# Minibinder variants against GDP-mannose pyrophosphatase

The target was GDP-mannose pyrophosphatase from Bacteroidota.

Target sequence: MHWKVLNSEYLFNEPWLTIRKEKCELPDGRIMPAYYTLEYPNWVSAFALTKEGEVVMVKQYRHGLGVVSTELPGGVVDKGETPERAIARELMEETGYTFESFEFIGKLCANPATSNNYMHMFIAREGIKVDKQKLDDTEDIEVVIYSIEEVKQLIRENKIVQALHSASIFYALERLGILKY

Starting binder: EREVMLESLREGVRALKSKGLLDPSDDEDELVSLIEDAMNNGKGSLVRSTESEDYDLDIFDFTTPSGKKILLNVVYNKKTHNVFLGALPLEQ

This is the structural model for those sequences.
């Protein structure tokens, strides 16, 4: 049931906005004259546990919604970087923590109809605080430490608005044996 | 300084072996020696390096004595000379 791409062009190709337009042929020969895809780099996030068993999270302003969002730490996978390397780097840069182990727990796409990227999700364990250094980072990111019970309460109260981070929390809690479905 | 670094490096190796993140059958002294060599001479195995006033964070492509390929996260505290080790999953 895959489509054939007959023609592809970029309408925008900027660092923060990449849109391609494609003409496609459906399996039955019908033509889709224009289909639009948003291109993003892959992302990473971690359910990040300190040595004490608490969860490292971040707060930052998200202009798309116009809110201060409580989120898992993570970020963009750089060109030439694997997600595994990116999560270790992002956790150190954003939170000032390093971790003894990282476990991949899945990857999800926010909207596969329009986007071409995955968020790779991790559990990071045995976190130890080191002083945070930011190379050319001008973002205002607040680090917040929650107990696992407090994280569960954030979910119950609908305080985590980032959909992929919400999913990552559920994946992590299930993998840890704390939540069963 | 180097003595503190080596002791904490051994402790890190033991912790990773006990958790199965490094092969328990690999020799501890050999692992410590290989990681110290990577820290000092790491051009061929160094994947990423980040520095701060207090810490160096290095990620290595590391081949263990048993032949396993892993990504090793090495954090060196420049004030205390302690080393913290983390094991990163290989690309899926």
């Amino acid at each position: 049931m895959h489509w054939k791409v007959l023609n592809s062009e970029y309408l925008f190709n900027e660092p923060w906005l990449t849109i391609r337009k494609e003409k496609c042929e459906l399996p039955d020969g019908r033509i889709m004259p224009a289909y639009y895809t948003l291109e993003y780099p892959n992302w990473v996030s971690a359910f990040a546990l300190t040595k004490e068993g608490e969860v490292v999270m971040v707060k930052q302003y998200r202009h798309g919604l116009g809110v201060v969002s409580t989120e898992l730490p993570g970020g963009v996978v750089d060109k030439g970087e694997t997600p595994e390397r990116a999560i270790a780097r992002e956790l150190m840069e954003e939170t000032g923590y390093t971790f003894e182990s990282f476990e991949f727990i899945g990857k999800l796409c926010a909207n596969p109809a329009t986007s071409n990227n995955y968020m790779h999700m991790f559990i990071a364990r045995e976190g130890i605080k080191v002083d945070k250094q930011k190379l050319d980072d001008t973002e205002d990111i607040e680090v917040v430490i929650y107990s696992i019970e407090e994280v569960k309460q954030l979910i119950r109260e609908n305080k985590i608005v980032q959909a992929l981070h919400s999913a990552s929390i559920f994946y992590a809690l299930e993998r840890l044996g704390i939540l069963k479905y | 300084e180097r003595e503190v670094m080596l002791e904490s490096l051994r402790e890190g190796v033991r912790a990773l072996k006990s958790k199965g993140l490094l092969d328990p059958s690999d020799d501890e002294d050999e692992l410590v020696s290989l990681i110290e060599d990577a820290m000092n001479n790491g051009k061929g195995s160094l994947v990423r390096s980040t520095e701060s006033e207090d810490y160096d964070l290095d990620i290595f492509d590391f081949t263990t004595p048993s032949g396993k390929k892993i990504l090793l996260n090495v954090v060196y505290n420049k004030k205390t000379h302690n080393v913290f080790l983390g094991a990163l999953p290989l690309e899926q």

All structures and binding effects here are computed estimates that await experimental testing.

(1) Lys19→His/Ser52→Thr/Pro89→Arg. In the starting binder, Lys19 formed a salt bridge with target Glu100, Ser52 made no lasting contact, and Pro89 lay against target Glu84, Phe102 and Phe122. The mutant underperformed the start in silico. It could not be placed reliably on the target. Losing the salt bridge or bringing a charge beside two phenylalanines could each have been responsible.

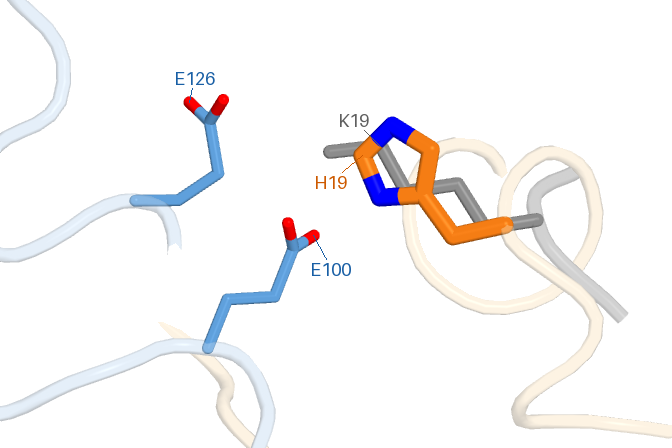
Lys19→His near target Glu100 and Glu126, with the old side chain gray, the new one orange and target residues blue. Here and below, any dashes link polar atoms that lie close in one sampled model; the text counts only contacts that most of the models share.

(2) Arg48→Asp/Glu51→Ile. On binder strand 1, Arg48 paired with target Asp78 and Glu81 but also pressed against the target's like-charged Arg89; binder Glu51 had no steady partner. Predicted binding was essentially unchanged, and the start remained the current lead. Asp48 sat near target Glu81, apparently trading one repulsion for another, and binder Asp61 lost its salt bridge to target Arg85.

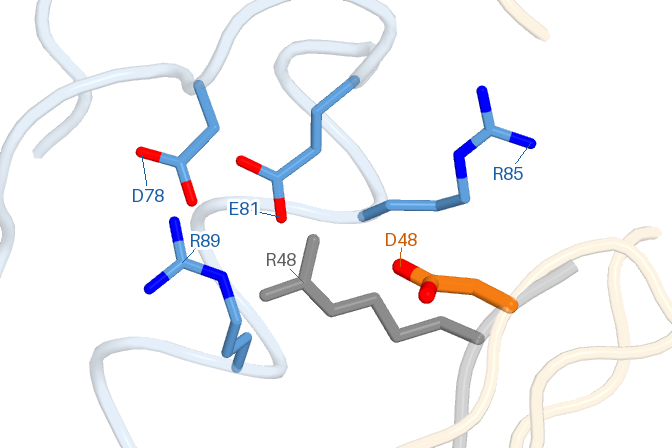
Arg48→Asp with target Asp78, Glu81, Arg85 and Arg89.

(3) Tyr55→Thr/Leu57→Tyr. These residues of binder strand 2 rested on target Val130 and Met92, respectively. The pair was computed to be strongly unfavorable. No dependable binding arrangement emerged; perhaps tyrosine was too bulky beside target Met92, although the two swaps were not separated.

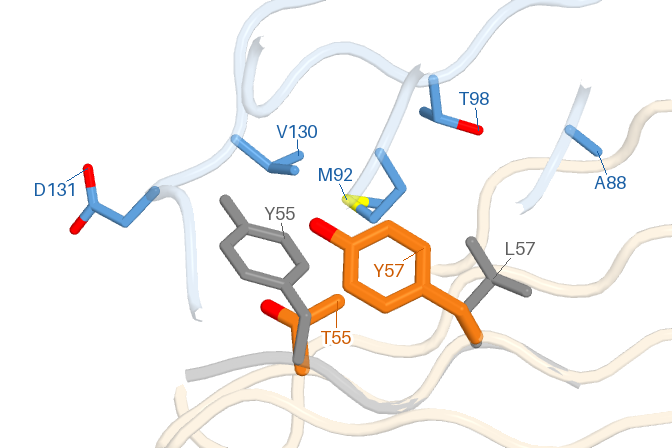
Tyr55→Thr/Leu57→Tyr overlaid on the earlier pose, near target Met92, Thr98 and Val130.

(4) Glu51→Val/Glu53→His. Binder Glu51 had no stable contact, and Glu53, in the following loop, only grazed target Gln133. The mutant performed on a par with the current lead in silico and was not kept. Neither new side chain engaged the target, suggesting peripheral positions, though binder Asp61 again lost its salt bridge.

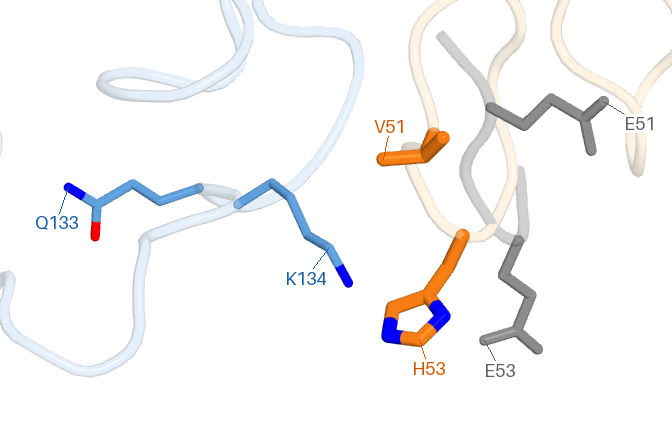
Glu51→Val/Glu53→His with target Gln133 and Lys134.

(5) Ala15→Lys/Arg48→Tyr. Ala15, on binder helix 1, scarcely reached target Glu100, while Arg48 bridged to target Asp78 and Glu81 and lay against target Arg89. This mutant was a better predicted binder and became the current lead. Lys15 formed a salt bridge with target Glu100, despite the target's nearby Lys51. Tyr48 still rested on target Arg89 and hydrogen-bonded to target Glu93. A neutral ring plausibly kept the packing without the repulsion, but either swap could have contributed.

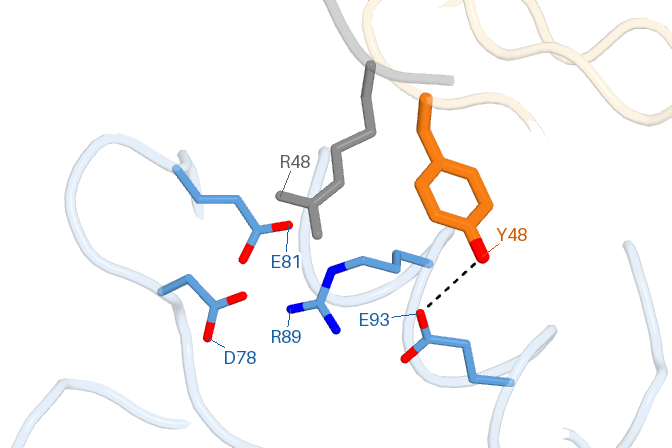
Arg48→Tyr with target Asp78, Glu81, Arg89 and Glu93.

(6) Lys15→Gln. Binder Lys15 paired with target Glu100 and lay near target Lys51. The swap was computed to be neutral, so lysine stayed. Gln15 only brushed Glu100. The salt bridge therefore seemed dispensable, pointing to Tyr48 as the likelier source of the preceding gain.

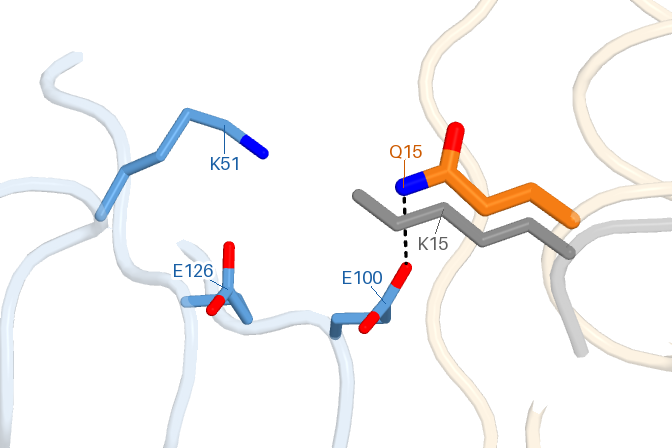
Lys15→Gln with target Lys51, Glu100 and Glu126.

(7) Leu21→Gln/Asn73→Tyr. Binder loop residue Leu21 contacted target Ser101, and Asn73, on strand 3, lightly touched target Ala88, Thr98, Phe99 and Phe102. The mutant was a far poorer predicted binder than the current lead. Its position on the target was uncertain. Tyrosine may have overfilled the space around position 73, or glutamine may have weakened the loop's nonpolar contact.

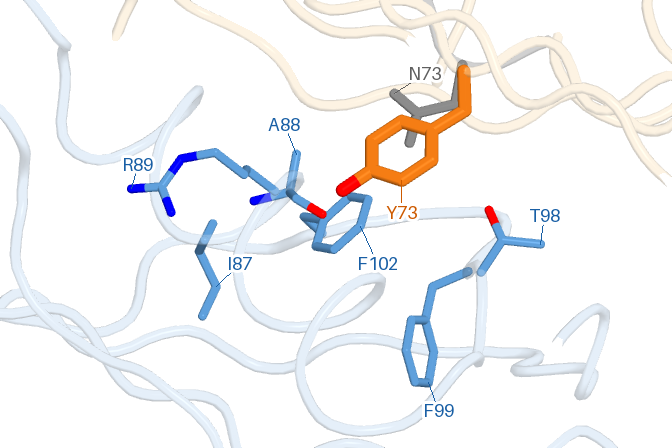
Asn73→Tyr among target Ala88, Thr98, Phe99 and Phe102.

(8) Tyr55→Phe/Phe84→Met/Leu88→Arg. Tyr55 touched target Val130. On binder strand 4, Phe84 covered target Thr98, Phe99, Glu100 and Ile128, while Leu88 met target Glu84 and Phe102. In silico, the combination underperformed by a wide margin. No reliable complex was obtained, leaving the lost ring at 84 and the charge beside target Phe102 as plausible but unconfirmed causes.

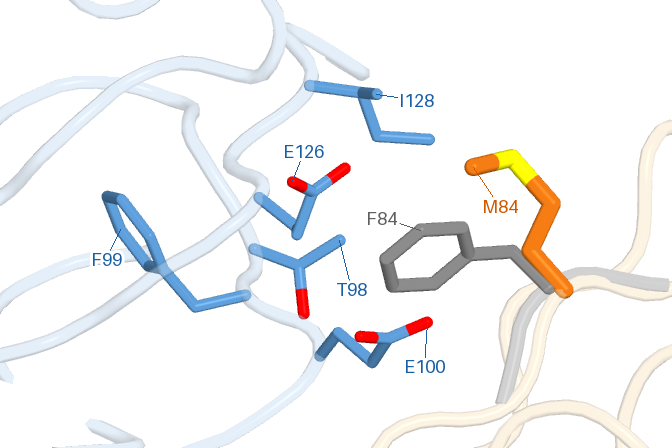
Phe84→Met overlaid on the earlier pose, near target Thr98, Phe99, Glu100 and Ile128.

(9) Val47→Ser/Phe84→His. Binder Val47 leaned on target Arg85, and Phe84 spanned target Thr98 to Glu100 as well as Ile128. These swaps were computed to be unfavorable. Ser47 hardly reached Arg85, and His84 retained only the Ile128 contact, so the smaller, more polar side chains probably gave up useful packing.

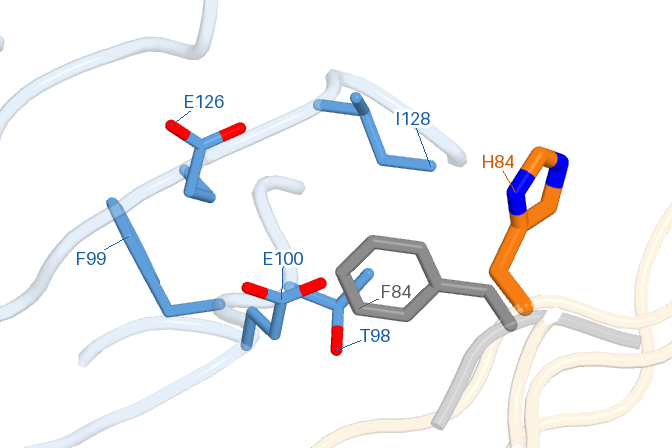
Phe84→His with target Thr98, Phe99, Glu100 and Ile128.

(10) Tyr55→Gln/Leu57→Gly/Ala87→Met. Binder Tyr55 and Leu57 lay on target Val130 and Met92, and Ala87, on strand 4, shared a backbone hydrogen bond with target Glu100. The mutant greatly outperformed the current lead in silico and replaced it. Gln55 hydrogen-bonded to the backbone of target Lys129 and Val130, Gly57 made only glancing contact, and Met87 kept the backbone bond. Binder Thr50 gained a hydrogen bond to target Asp131, while binder Ile59 and Val75 reached target Met92 and Ile128, respectively. Removing bulk from strand 2 may have let the sheet settle more snugly, though no single swap could be credited.

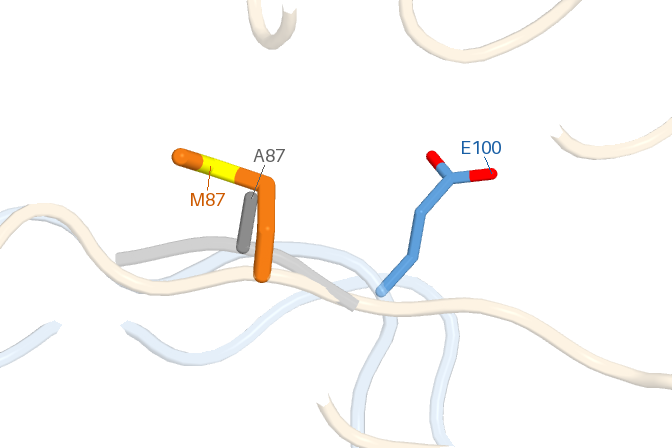
Ala87→Met beside target Glu100.

(11) Asn73→Ile. In the current lead, Asn73 hydrogen-bonded to the backbone of target Phe99. The swap was computed to be favorable and was carried forward. Ile73 nestled against target Thr98 and Phe102, suggesting that nonpolar packing was worth more here than the hydrogen bond.

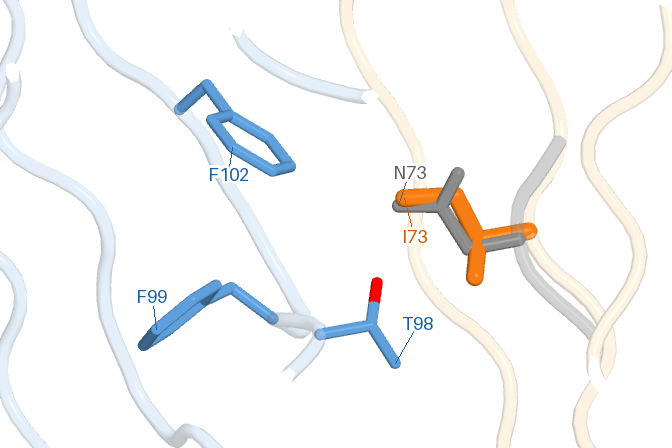
Asn73→Ile with target Thr98, Phe99 and Phe102.

(12) Val47→Tyr/Gln55→Ala. Binder Val47 touched target Arg85, and Gln55 bonded to the backbone of target Lys129 and Val130. The mutant was a comparable predicted binder, and the current lead stood. Tyr47 hydrogen-bonded to target Glu81 and contacted target Arg85 and Arg89, whereas Ala55 lost the backbone bonds. A gain may have offset a loss, or neither mattered much.

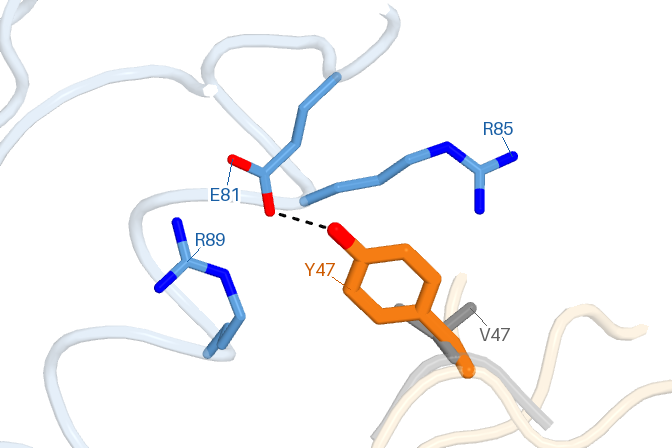
Val47→Tyr with target Glu81, Arg85 and Arg89.

(13) Lys15→Thr/Leu71→Phe/Glu91→His. Binder Lys15 paired with target Glu100, Leu71 on strand 3 rested on target Arg85, and loop residue Glu91 sat near the target's like-charged Glu84. Together the swaps were computed to be highly unfavorable. His91 hydrogen-bonded to Glu84, but Thr15 lost the salt bridge, and binder Gln55 lost its bond to target Val130. Phe71 stayed on Arg85, which no longer paired with binder Asp61. Both salt bridges had been lost harmlessly before, so crowding by the larger ring was a plausible cause.

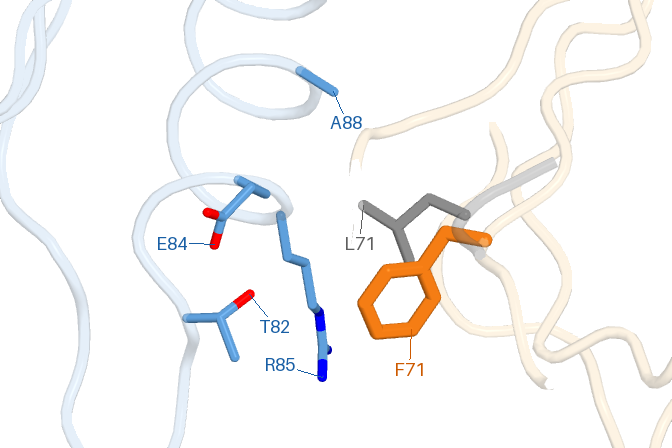
Leu71→Phe with target Thr82, Glu84, Arg85 and Ala88.

(14) Leu16→Phe/Ser52→Pro/Leu90→Ala. Binder Leu16 and Leu90 touched target Glu100 and Glu84, respectively; Ser52 contacted target Asp131 and hydrogen-bonded to the backbone of target Val130. A much poorer predicted binder resulted. Phe16 kept its contact, but Ala90 had none, and binder Leu21 came away from the target. Pro52, unable to donate a hydrogen bond, only skimmed Asp131. Several losses in the loops probably added up.

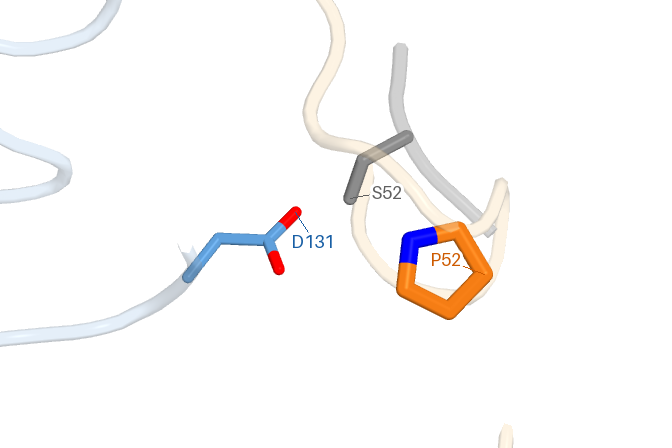
Ser52→Pro near target Asp131, with the old binder overlaid on the new pose.

(15) Gly57→Trp/Ile73→Val. Binder Gly57 lay just within reach of target Met92 and Val130, and Ile73 sat against target Thr98 and Phe102. The mutant severely underperformed in silico. Trp57 contacted target Met92, Gly96 and Val130, but binder Tyr48 and Thr50 lost Met92, and Thr50 also lost its bond to target Asp131. Val73 touched Met92 instead of isoleucine's partners. The large ring likely made its contacts at its neighbors' expense.

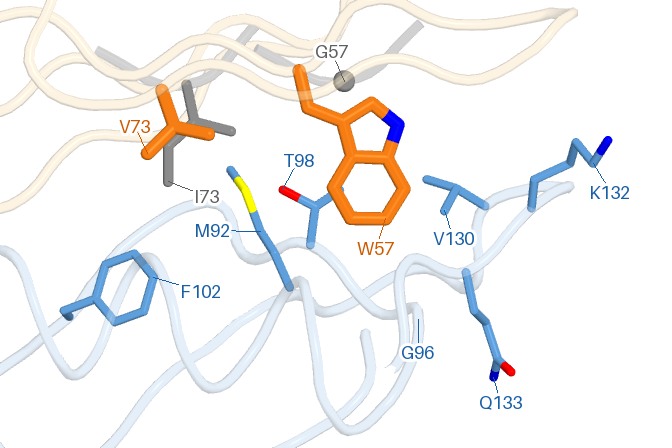
Gly57→Trp/Ile73→Val with target Met92, Gly96, Thr98, Phe102 and Val130.

(16) Leu71→Met/Phe84→Met/Leu88→Phe. Binder Leu71 met target Arg85, Phe84 covered target Thr98 to Glu100 and Ile128, and Leu88 touched target Glu84 and Phe102. This set was computed to be very unfavorable. Met71 added target Ala88 and Phe88 added target Phe122, but Met84 lost target Phe99. Binder Lys19, Leu21 and Gln55 also lost contacts. Altered shapes may have disturbed the fit, even though all three side chains remained hydrophobic.

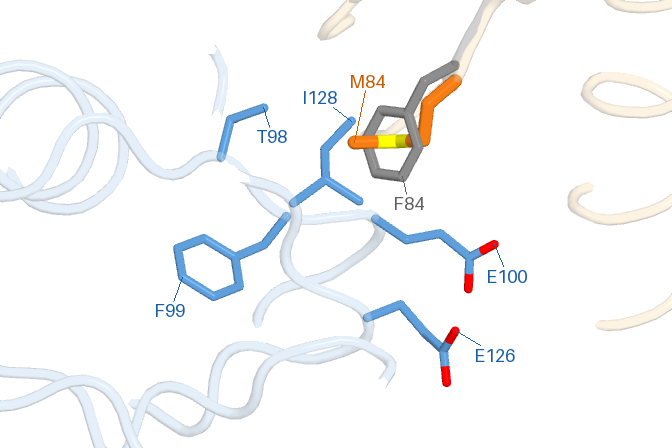
Phe84→Met with target Thr98, Phe99, Glu100 and Ile128.

(17) Ser52→His/Met87→Thr. Binder Ser52 bonded to the backbone of target Val130 and touched target Asp131, while Met87 paired with target Glu100 backbone to backbone. The mutant roughly matched the current lead in silico and was not adopted. His52 kept only the Asp131 contact, suggesting that serine's hydrogen bond was not essential. Thr87 preserved the backbone bond, which requires no particular side chain.

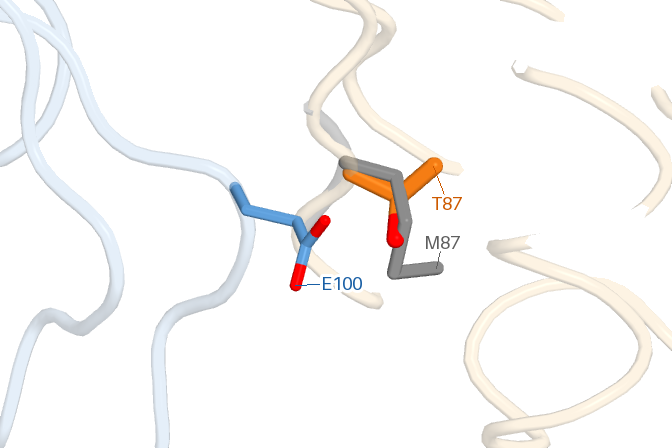
Met87→Thr beside target Glu100.

The best design was mutant 11, a far better predicted binder than the start, carrying Ala15→Lys/Arg48→Tyr/Tyr55→Gln/Leu57→Gly/Asn73→Ile/Ala87→Met.

Final binder: EREVMLESLREGVRKLKSKGLLDPSDDEDELVSLIEDAMNNGKGSLVYSTESEDQDGDIFDFTTPSGKKILLIVVYNKKTHNVFLGMLPLEQ

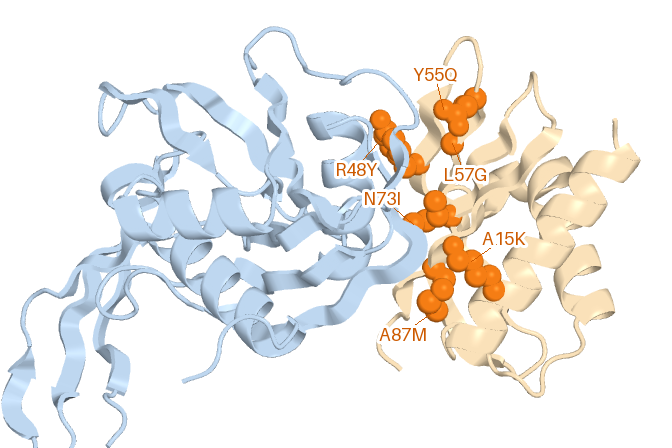
The final complex, with the target pale blue, the binder pale orange and side chains that differ from the start as orange spheres.

The predictions favored a binder sheet fitted closely against the target's Glu84 to Glu93 helix and Thr98 to Phe102 strand. The clearest preference was for isoleucine at binder position 73, facing target Thr98 and Phe102. Less directly, they favored neutral Tyr48 against target Arg89, minimal bulk at 57 opposite target Met92, aromatic Phe84, and leucines at 71 and 88. Binder position 87 supplied a backbone hydrogen bond to target Glu100 with every side chain tried, while the polar bonds from binder Lys15, Ser52 and Gln55 appeared replaceable. The changes to avoid, all inferred from combined swaps, were large rings at 57, 71 or 73, replacement of Phe84, and arginine at 88 or 89 beside target Phe102.